Q: What surface of the target does the binder cover?

A: The target is a phospholipase D from Chloroflexota, possibly just one domain of it. The 75-residue minibinder lies across a patch of strands, loops and helices that mixes hydrophobic and charged side chains. All structures and binding effects discussed here come from computation, and none has been measured in a laboratory.

Q: The target sequence is: MNKTSVVVTGLAWMGTGIGSIESALEHLFTSAEQEIALTVYALGTNPEQVTRWLEGALSRGLLVRMIINRSEEQPTVTINRLKELASRYPHFQLFSFEGPEKGELHAKVIVTDRKLALVGSSNLSWHGMIANHELALQVEGKAAAEVASALDKLFHSTFCVRIEP

The starting binder is: MSEDDFLYKEFKGKKGKLIALAFNNNKEVDFFFRPKDAKKGKGLVFVKRVKAEKITEELVKEAAKEYIEEVEKLL

The predicted pose of the binder on its target:
Amino acid sequence: MNKTSVVVTGLAWMGTGIGSIESALEHLFTSAEQEIALTVYALGTNPEQVTRWLEGALSRGLLVRMIINRSEEQPTVTINRLKELASRYPHFQLFSFEGPEKGELHAKVIVTDRKLALVGSSNLSWHGMIANHELALQVEGKAAAEVASALDKLFHSTFCVRIEP
Amino acid sequence: MSEDDFLYKEFKGKKGKLIALAFNNNKEVDFFFRPKDAKKGKGLVFVKRVKAEKITEELVKEAAKEYIEEVEKLL
């Protein structure tokens, strides 16, 4: 059975009872039991929250696949922290999307255990989790499995280039 | 994606399972082993990364038998 719920960030939604994107992200990372797959358009310059979530999952033995839009265009401090993490955890599979000349990886998706996914506009940055107005859908069941299958094809493509630590 | 391509495969062993993940249009495959009795945070083992011009499902099936035997000797 598919279940869908809305989560948001932004002052216009404060006090409305709608769940927060940051809480949904934390839940996805902490509740995952086997695997996490995620796509990232933009990373922030403060890597602490993202690396804490990732290391929490990796230290529990989860397989993590992460693809970042054009890693050379991301904050160097954050990329270096991710590379250091990948050097310590071989099951952290880290990639850069190096697609066709005009195209970017603009998808902002996380799926855990092929069963729970968050799909939306939020970057993994301070602006995307706190400052901006963002809306995302959390989906369970068949829809999340379909998201996971789409990401499998993305990771398999020749546009998905491994980042070596 | 050709008819011999795969994205993900599991192969059952005596002490756990071997997981194969395909990348780079099946020119690269990562192998991991998950022991059946692993506790949280302690189980997943990187076995091997294979790179070749073409890695077919049949080659992975044959390699999996060898890789399971090798990793299970160390557990």
């Amino acid at each position: 059975m598919n279940k869908t719920s809305v989560v948001v960030t932004g002052l216009a939604w404060m006090g409305t009872g709608i769940g927060s994107i940051e809480s949904a992200l934390e839940h996805l990372f902490t509740s995952a039991e086997q695997e996490i797959a995620l796509t990232v358009y933009a990373l922030g310059t403060n890597p602490e929250q993202v690396t804490r979530w990732l290391e929490g999952a990796l230290s529990r033995g989860l397989l993590v696949r992460m693809i970042i839009n054009r890693s050379e265009e991301q904050p160097t401090v954050t990329i270096n922290r991710l590379k250091e993490l990948a050097s310590r955890y071989p099951h952290f599979q880290l990639f850069s999307f190096e697609g066709p000349e005009k195209g970017e990886l603009h998808a902002k998706v996380i799926v855990t255990d092929r069963k729970l996914a968050l799909v939306g506009s939020s970057n993994l940055s301070w602006h995307g989790m706190i400052a901006n107005h963002e809306l995302a859908l959390q989906v369970e069941g068949k829809a999340a499995a379909e998201v996971a299958s789409a990401l499998d094809k993305l990771f398999h493509s020749t546009f998905c280039v491994r980042i070596e630590p | 994606m050709s008819e011999d391509d795969f994205l993900y495969k599991e192969f059952k062993g005596k002490k756990g399972k071997l997981i194969a993940l395909a990348f780079n249009n099946n020119k690269e495959v990562d192998f991991f082993f998950r022991p059946k009795d692993a506790k949280k945070g302690k189980g997943l083992v990187f076995v091997k990364r294979v790179k070749a011009e073409k890695i077919t499902e049949e080659l992975v099936k044959e390699a999996a038998k060898e890789y399971i035997e090798e990793v299970e000797k160390l557990l």

Each candidate is made from the running best and compared with it. What happens with F23Y?

A: The binder's Phe23, on its second strand, rests against target Phe95 and Phe155. Predicted affinity rises, and this candidate becomes the running best. Tyr23 keeps both aromatic neighbors and also touches and hydrogen-bonds to target Gln93. The hydroxyl probably adds a polar link without sacrificing ring packing.

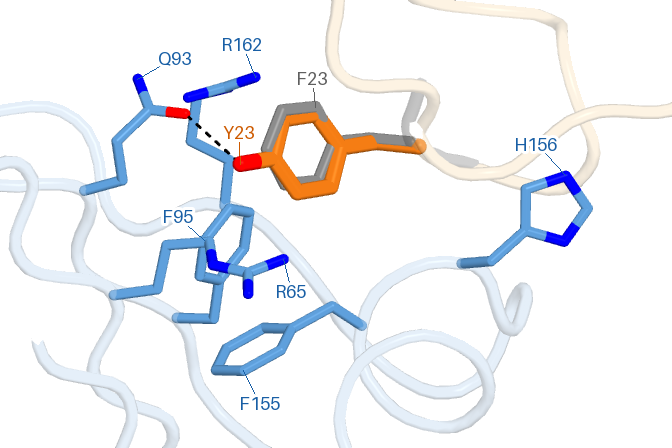
F23Y near target Gln93, Phe95 and Phe155, with the old side chain gray, the new one orange and target residues blue. The close-ups each come from a single predicted structure, whose polar contacts are dashed; the text goes by what most predictions agree on, which may be fewer bonds.

Q: And the same exchange elsewhere, F6Y?

A: Binder Phe6, in the opening loop, only grazes target His156. The edit is strongly disfavored by the calculation, which finds no reliable placement for the binder. Such a faint contact does not explain so large a loss.

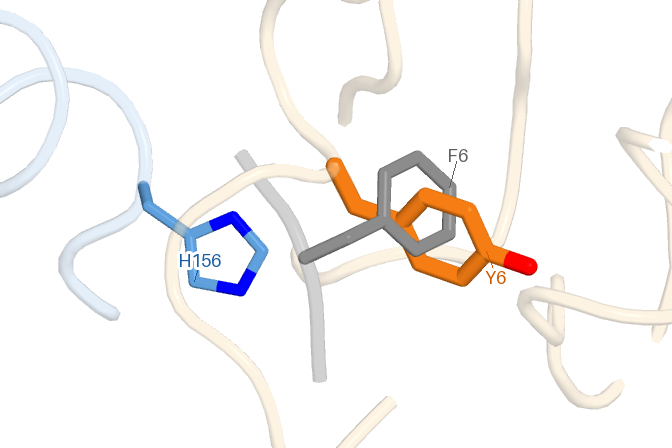
F6Y beside target His156.

Q: What does R34I do?

A: Arg34, on the binder's third strand, hydrogen-bonds to the backbone of target Gln34 and Gly61. The candidate comes out behind in the prediction, with its docking uncertain. Isoleucine's side chain cannot donate hydrogen bonds, a likely cause.

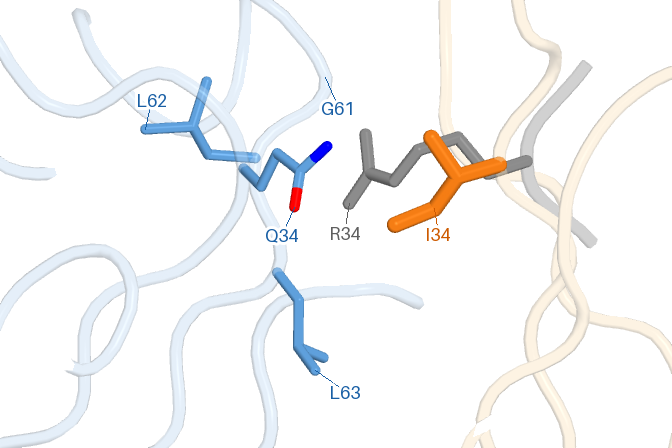
R34I near target Gln34 and Gly61.

Q: How about D30E?

A: On the same strand, Asp30 hydrogen-bonds to target Gln93 and forms a salt bridge with target Arg162. Predicted affinity falls sharply, and no dependable complex emerges. The charge is unchanged, so the extra methylene may carry the carboxylate out of register with its partners.

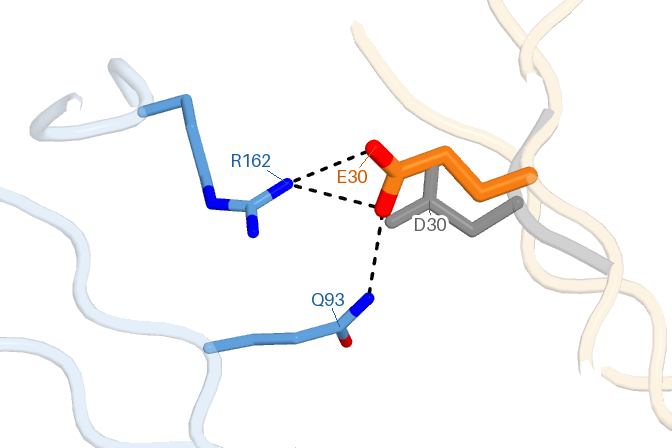
D30E with target Gln93 and Arg162.

Q: What about R34Y?

A: This again replaces the arginine bonded to the target backbone at Gln34 and Gly61. It is predicted to be damaging, and the binding arrangement is unresolved. Tyrosine can donate a hydrogen bond, but like isoleucine it lacks the flexible reach and positive charge that probably suit backbone carbonyls here.

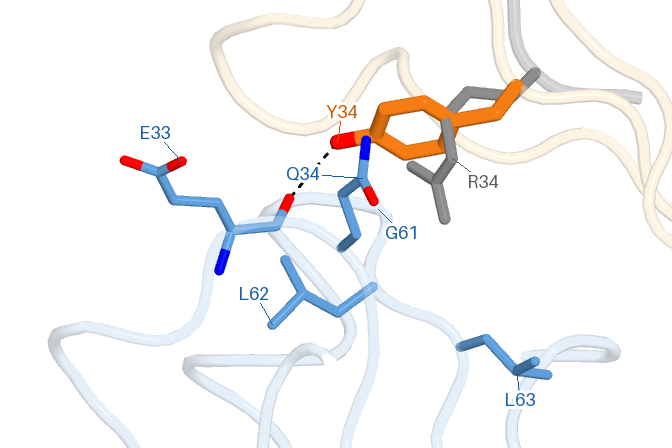
R34Y near target Glu33, Gln34 and Gly61.

Q: How do N24F and F46A fare together?

A: The binder's loop residue Asn24 makes a backbone-to-backbone hydrogen bond with target His156, while Phe46, on the fourth strand, leans on target Pro90. The pair comes out far behind in the prediction, without a trustworthy placement. A bulky ring might distort the loop, or alanine might remove useful packing; the effects cannot be separated.

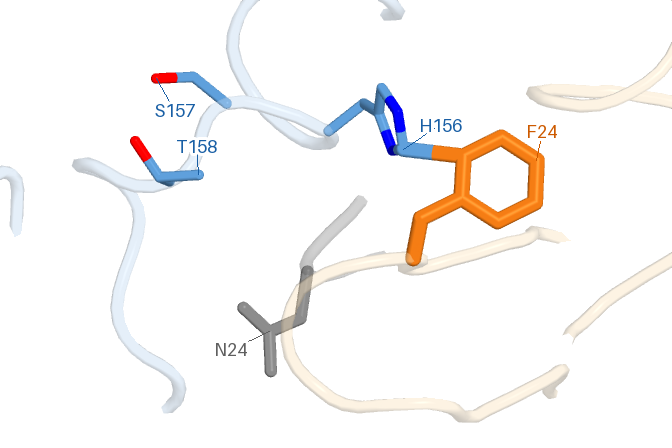
N24F near target His156, Ser157 and Thr158.

Q: And L7Y with L21R?

A: Leu7, in the opening loop, touches target Asp152 and His156, and Leu21, on the second strand, meets target Leu63. The calculation strongly disfavors the combination and cannot settle on a complex. Arginine may be a poor partner for a leucine, or tyrosine may crowd the target helix, but neither is tested alone.

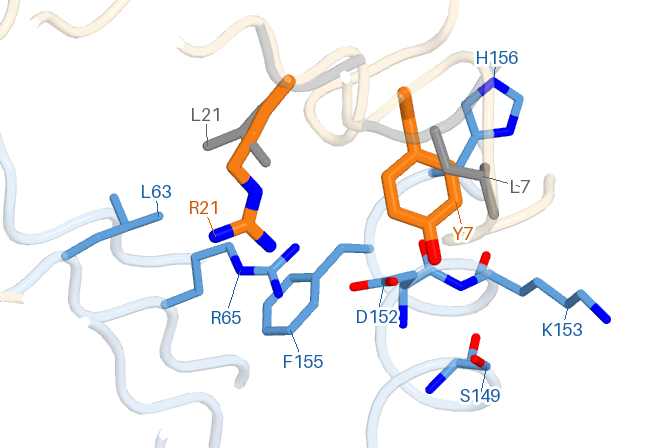
L21R and L7Y, laid onto the earlier design's pose, near target Leu63, Arg65, Asp152 and His156.

Q: What follows from L44R?

A: Leu44, in a binder loop, nestles against target Leu63 and His91. Predicted affinity drops steeply, leaving the binder's position in doubt. A long, charged side chain probably fits badly on this largely nonpolar spot.

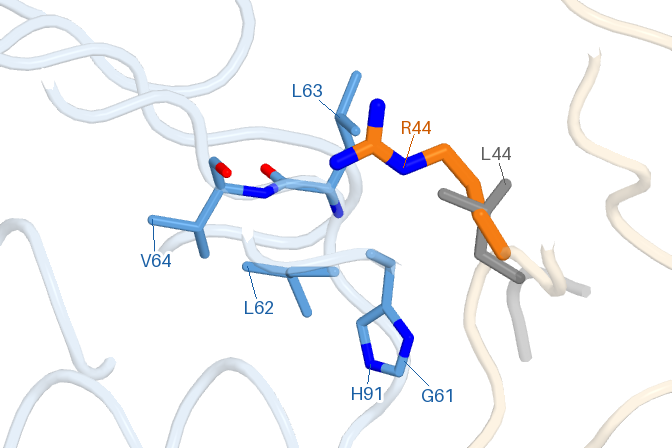
L44R, laid onto the earlier design's pose, near target Leu63 and His91.

Q: What about Y23F with L44V?

A: Binder Tyr23 bonds to target Gln93 and sits against Phe95 and Phe155, while binder Leu44 contacts target Leu63 and His91. The pair is predicted to be tolerated, with no clear gain, so the running best stays. Phe23 keeps the packing but loses the hydrogen bond. Val44 keeps its neighbors and adds a backbone bond to target Gly61, which might offset that loss.

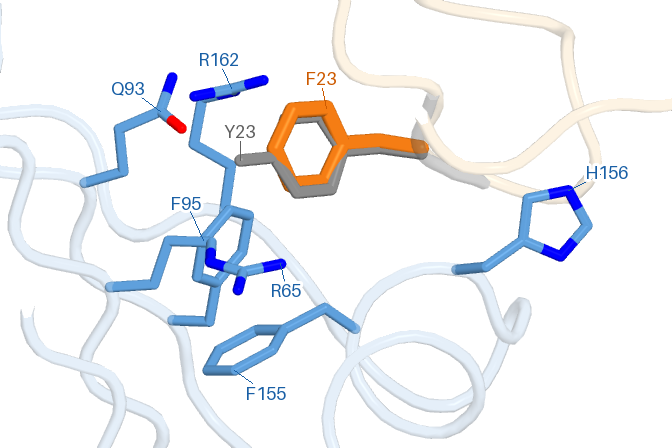
Y23F among target Gln93, Phe95 and Phe155.

Q: What does F32D do?

A: Phe32, on the third strand, lies against target Leu63, His91 and Gln93. The edit is disfavored by the calculation, and no convincing docking appears. A small carboxylate presumably cannot replace the ring's broad hydrophobic contact.

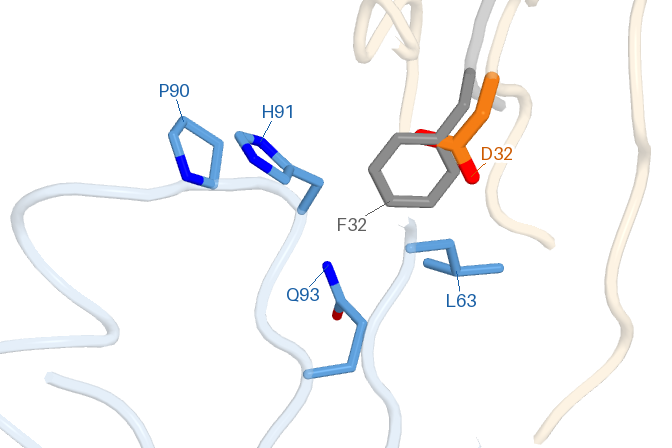
F32D near target Leu63, His91 and Gln93.

Q: And Y8R?

A: Tyr8, on the binder's first strand, has no lasting contact with the target. The change is predicted to be advantageous and joins the running best. Arg8 forms a salt bridge with target Glu35 and touches target Arg114. The new charge pair apparently outweighs repulsion from that arginine and nearby target Arg65.

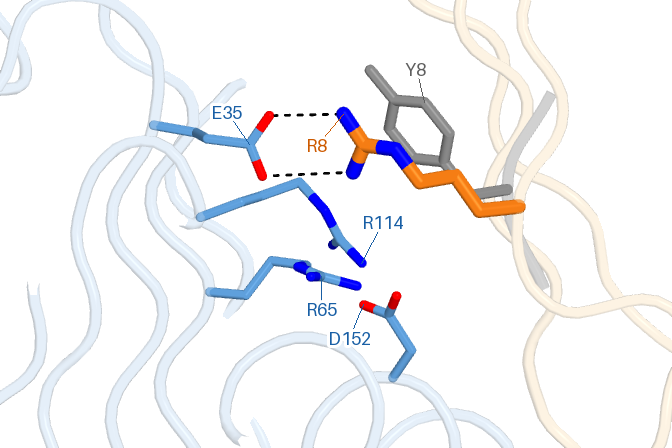
Y8R with target Glu35, Arg65 and Arg114.

Q: How does L7D with V47T turn out?

A: Binder Leu7 now touches target Asp152, Lys153 and His156; Val47, on the fourth strand, has no steady partner. Predicted affinity rises greatly, and both edits are carried forward. Asp7 forms a salt bridge with Lys153 and still touches His156 and the like-charged Asp152. Thr47 settles against target Pro90 and His91. Elsewhere, binder Phe6 bonds to His156 through backbone, and binder Arg34 shifts from the backbone of target Gln34 to that of Arg60. The salt bridge and added packing could both help, so neither edit gets sole credit.

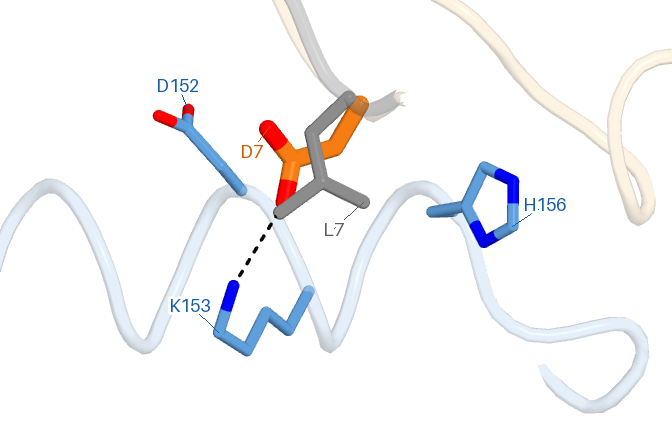
L7D beside target Asp152, Lys153 and His156.

Q: What about K42L?

A: Lys42, in a binder loop, just brushes target Ser59. Predicted affinity falls. Leu42 brushes the same serine, so the local contacts do not explain it. Other contacts shuffle, with binder Phe32 leaving target Leu62 and binder Thr47 leaving target His91.

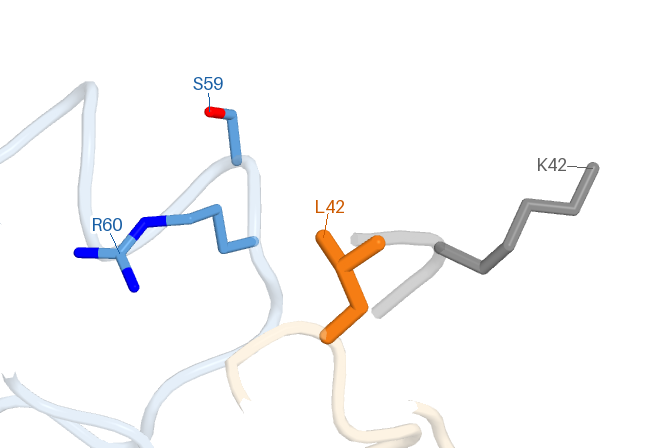
K42L near target Ser59 and Arg60, with the old binder laid onto the new pose.

Q: And D7N?

A: Binder Asp7 pairs with target Lys153 and touches Asp152 and His156. This candidate comes out far behind in the prediction. Asn7 retains only His156, and the binder's Asn25 and Asn26 lose hydrogen bonds to that histidine. Since asparagine is nearly the same size, the negative charge is probably what matters.

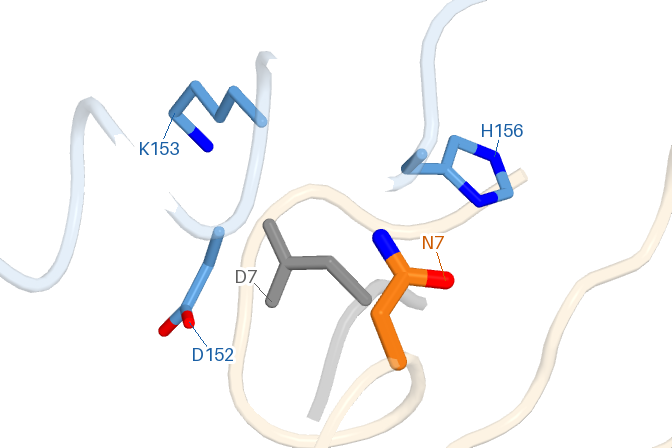
D7N near target Asp152, Lys153 and His156.

Q: What if D7N comes with K17N?

A: Besides the aspartate paired with target Lys153, this replaces Lys17, on the second strand, which hydrogen-bonds to target Gln34. The combination is predicted to be severely damaging. Asn7 again touches only target His156, and the shorter Asn17 finds no stable partner. D7N alone already costs heavily, so the share of K17N is unclear.

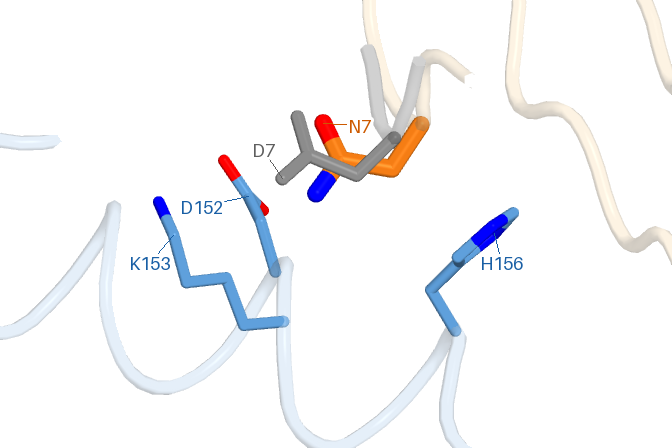
D7N beside target Asp152, Lys153 and His156.

Q: How about D4E with F46Y?

A: In the running best, neither Asp4, in the opening loop, nor Phe46, on the fourth strand, holds a steady target contact. The pair is disfavored by the calculation. Neither new residue gains a partner, while binder Asn25 loses its backbone bond to target His156 and binder Thr47 leaves target His91. The effect looks indirect, and its cause is unclear.

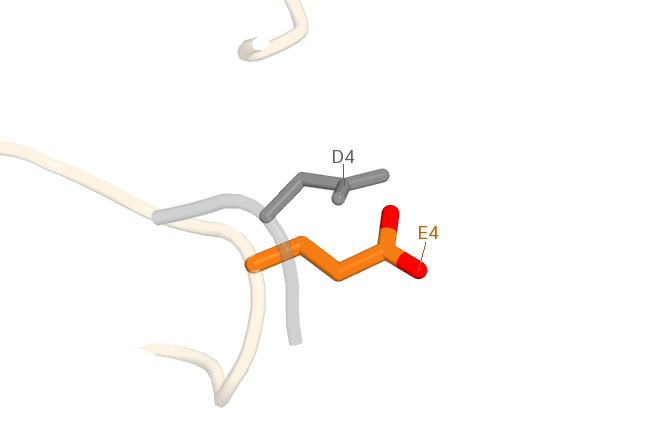
D4E, with no target residue close enough to be drawn.

Q: And D4E alone?

A: Binder Asp4 has no regular partner on the target. Predicted affinity is essentially unchanged, and the edit is not kept. Glu4 also stays clear of the target, which suggests that F46Y, alone or in combination, accounts for the previous loss.

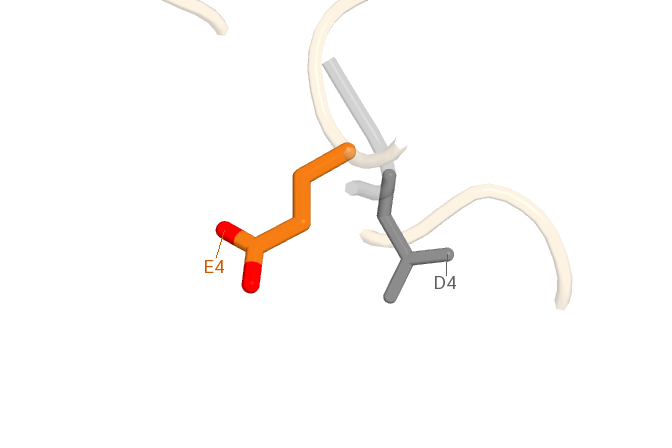
D4E, shown without target residues because none lies near enough.

Q: What does Y23K do?

A: Binder Tyr23 bonds to target Gln93 and packs between Phe95 and Phe155. The candidate comes out level in the prediction, so tyrosine stays. Lys23 lies along target Phe95, Cys160 and Arg162 and hydrogen-bonds to the backbone of Phe155, Ser157 and Cys160. Its hydrocarbon stem and amino tip seem to offer another way of combining packing with polar contact.

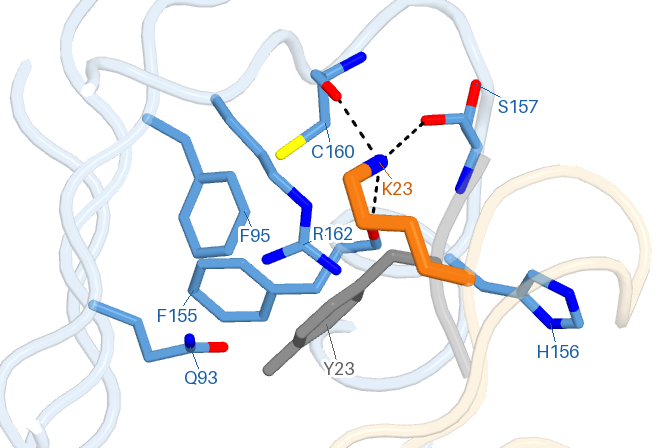
Y23K among target Phe95, Phe155, Ser157, Cys160 and Arg162.

Q: Which design is best overall?

A: The one carrying F23Y, Y8R, L7D and V47T. It comes out far ahead of the start in the prediction, with a confidently modelled interface.

Its sequence is: MSEDDFDRKEFKGKKGKLIALAYNNNKEVDFFFRPKDAKKGKGLVFTKRVKAEKITEELVKEAAKEYIEEVEKLL

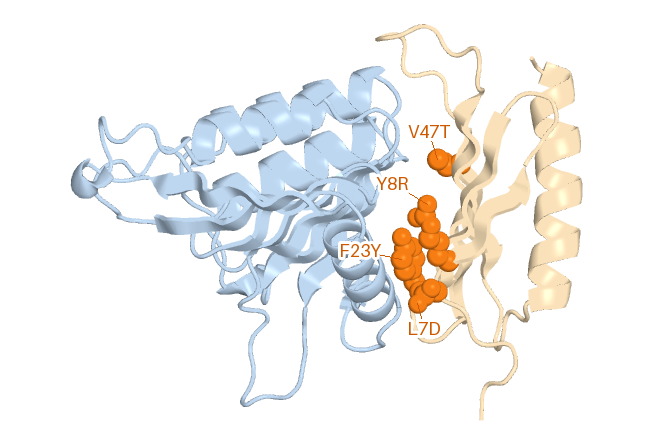
The final complex, with the target pale blue, the binder pale orange and side chains that differ from the start as orange spheres.

Q: What does this target want from a binder?

A: The predictions favor a hydrophobic center bordered by well-placed charges. In the center, binder Leu21 and Phe32 cover target Leu63, and Thr47 meets target Pro90 and His91. Position 23 does well with a side chain that both packs against target Phe95 and donates a hydrogen bond, whether tyrosine or lysine.

Around this, the calculations favor Asp7 facing target Lys153, Arg8 facing target Glu35, the short Asp30 between target Gln93 and Arg162, and Arg34 reaching the target backbone near Gly61. The binder's loop from Asn24 to Asn26 holds target His156 through hydrogen bonds.

The predictions argue against aspartate at binder position 32, arginine at 44, neutralizing Asp7, lengthening Asp30, or swapping Arg34 for isoleucine or tyrosine. They also favor keeping Phe6, Lys42 and probably Phe46, so a residue with little visible contact is not necessarily free to change.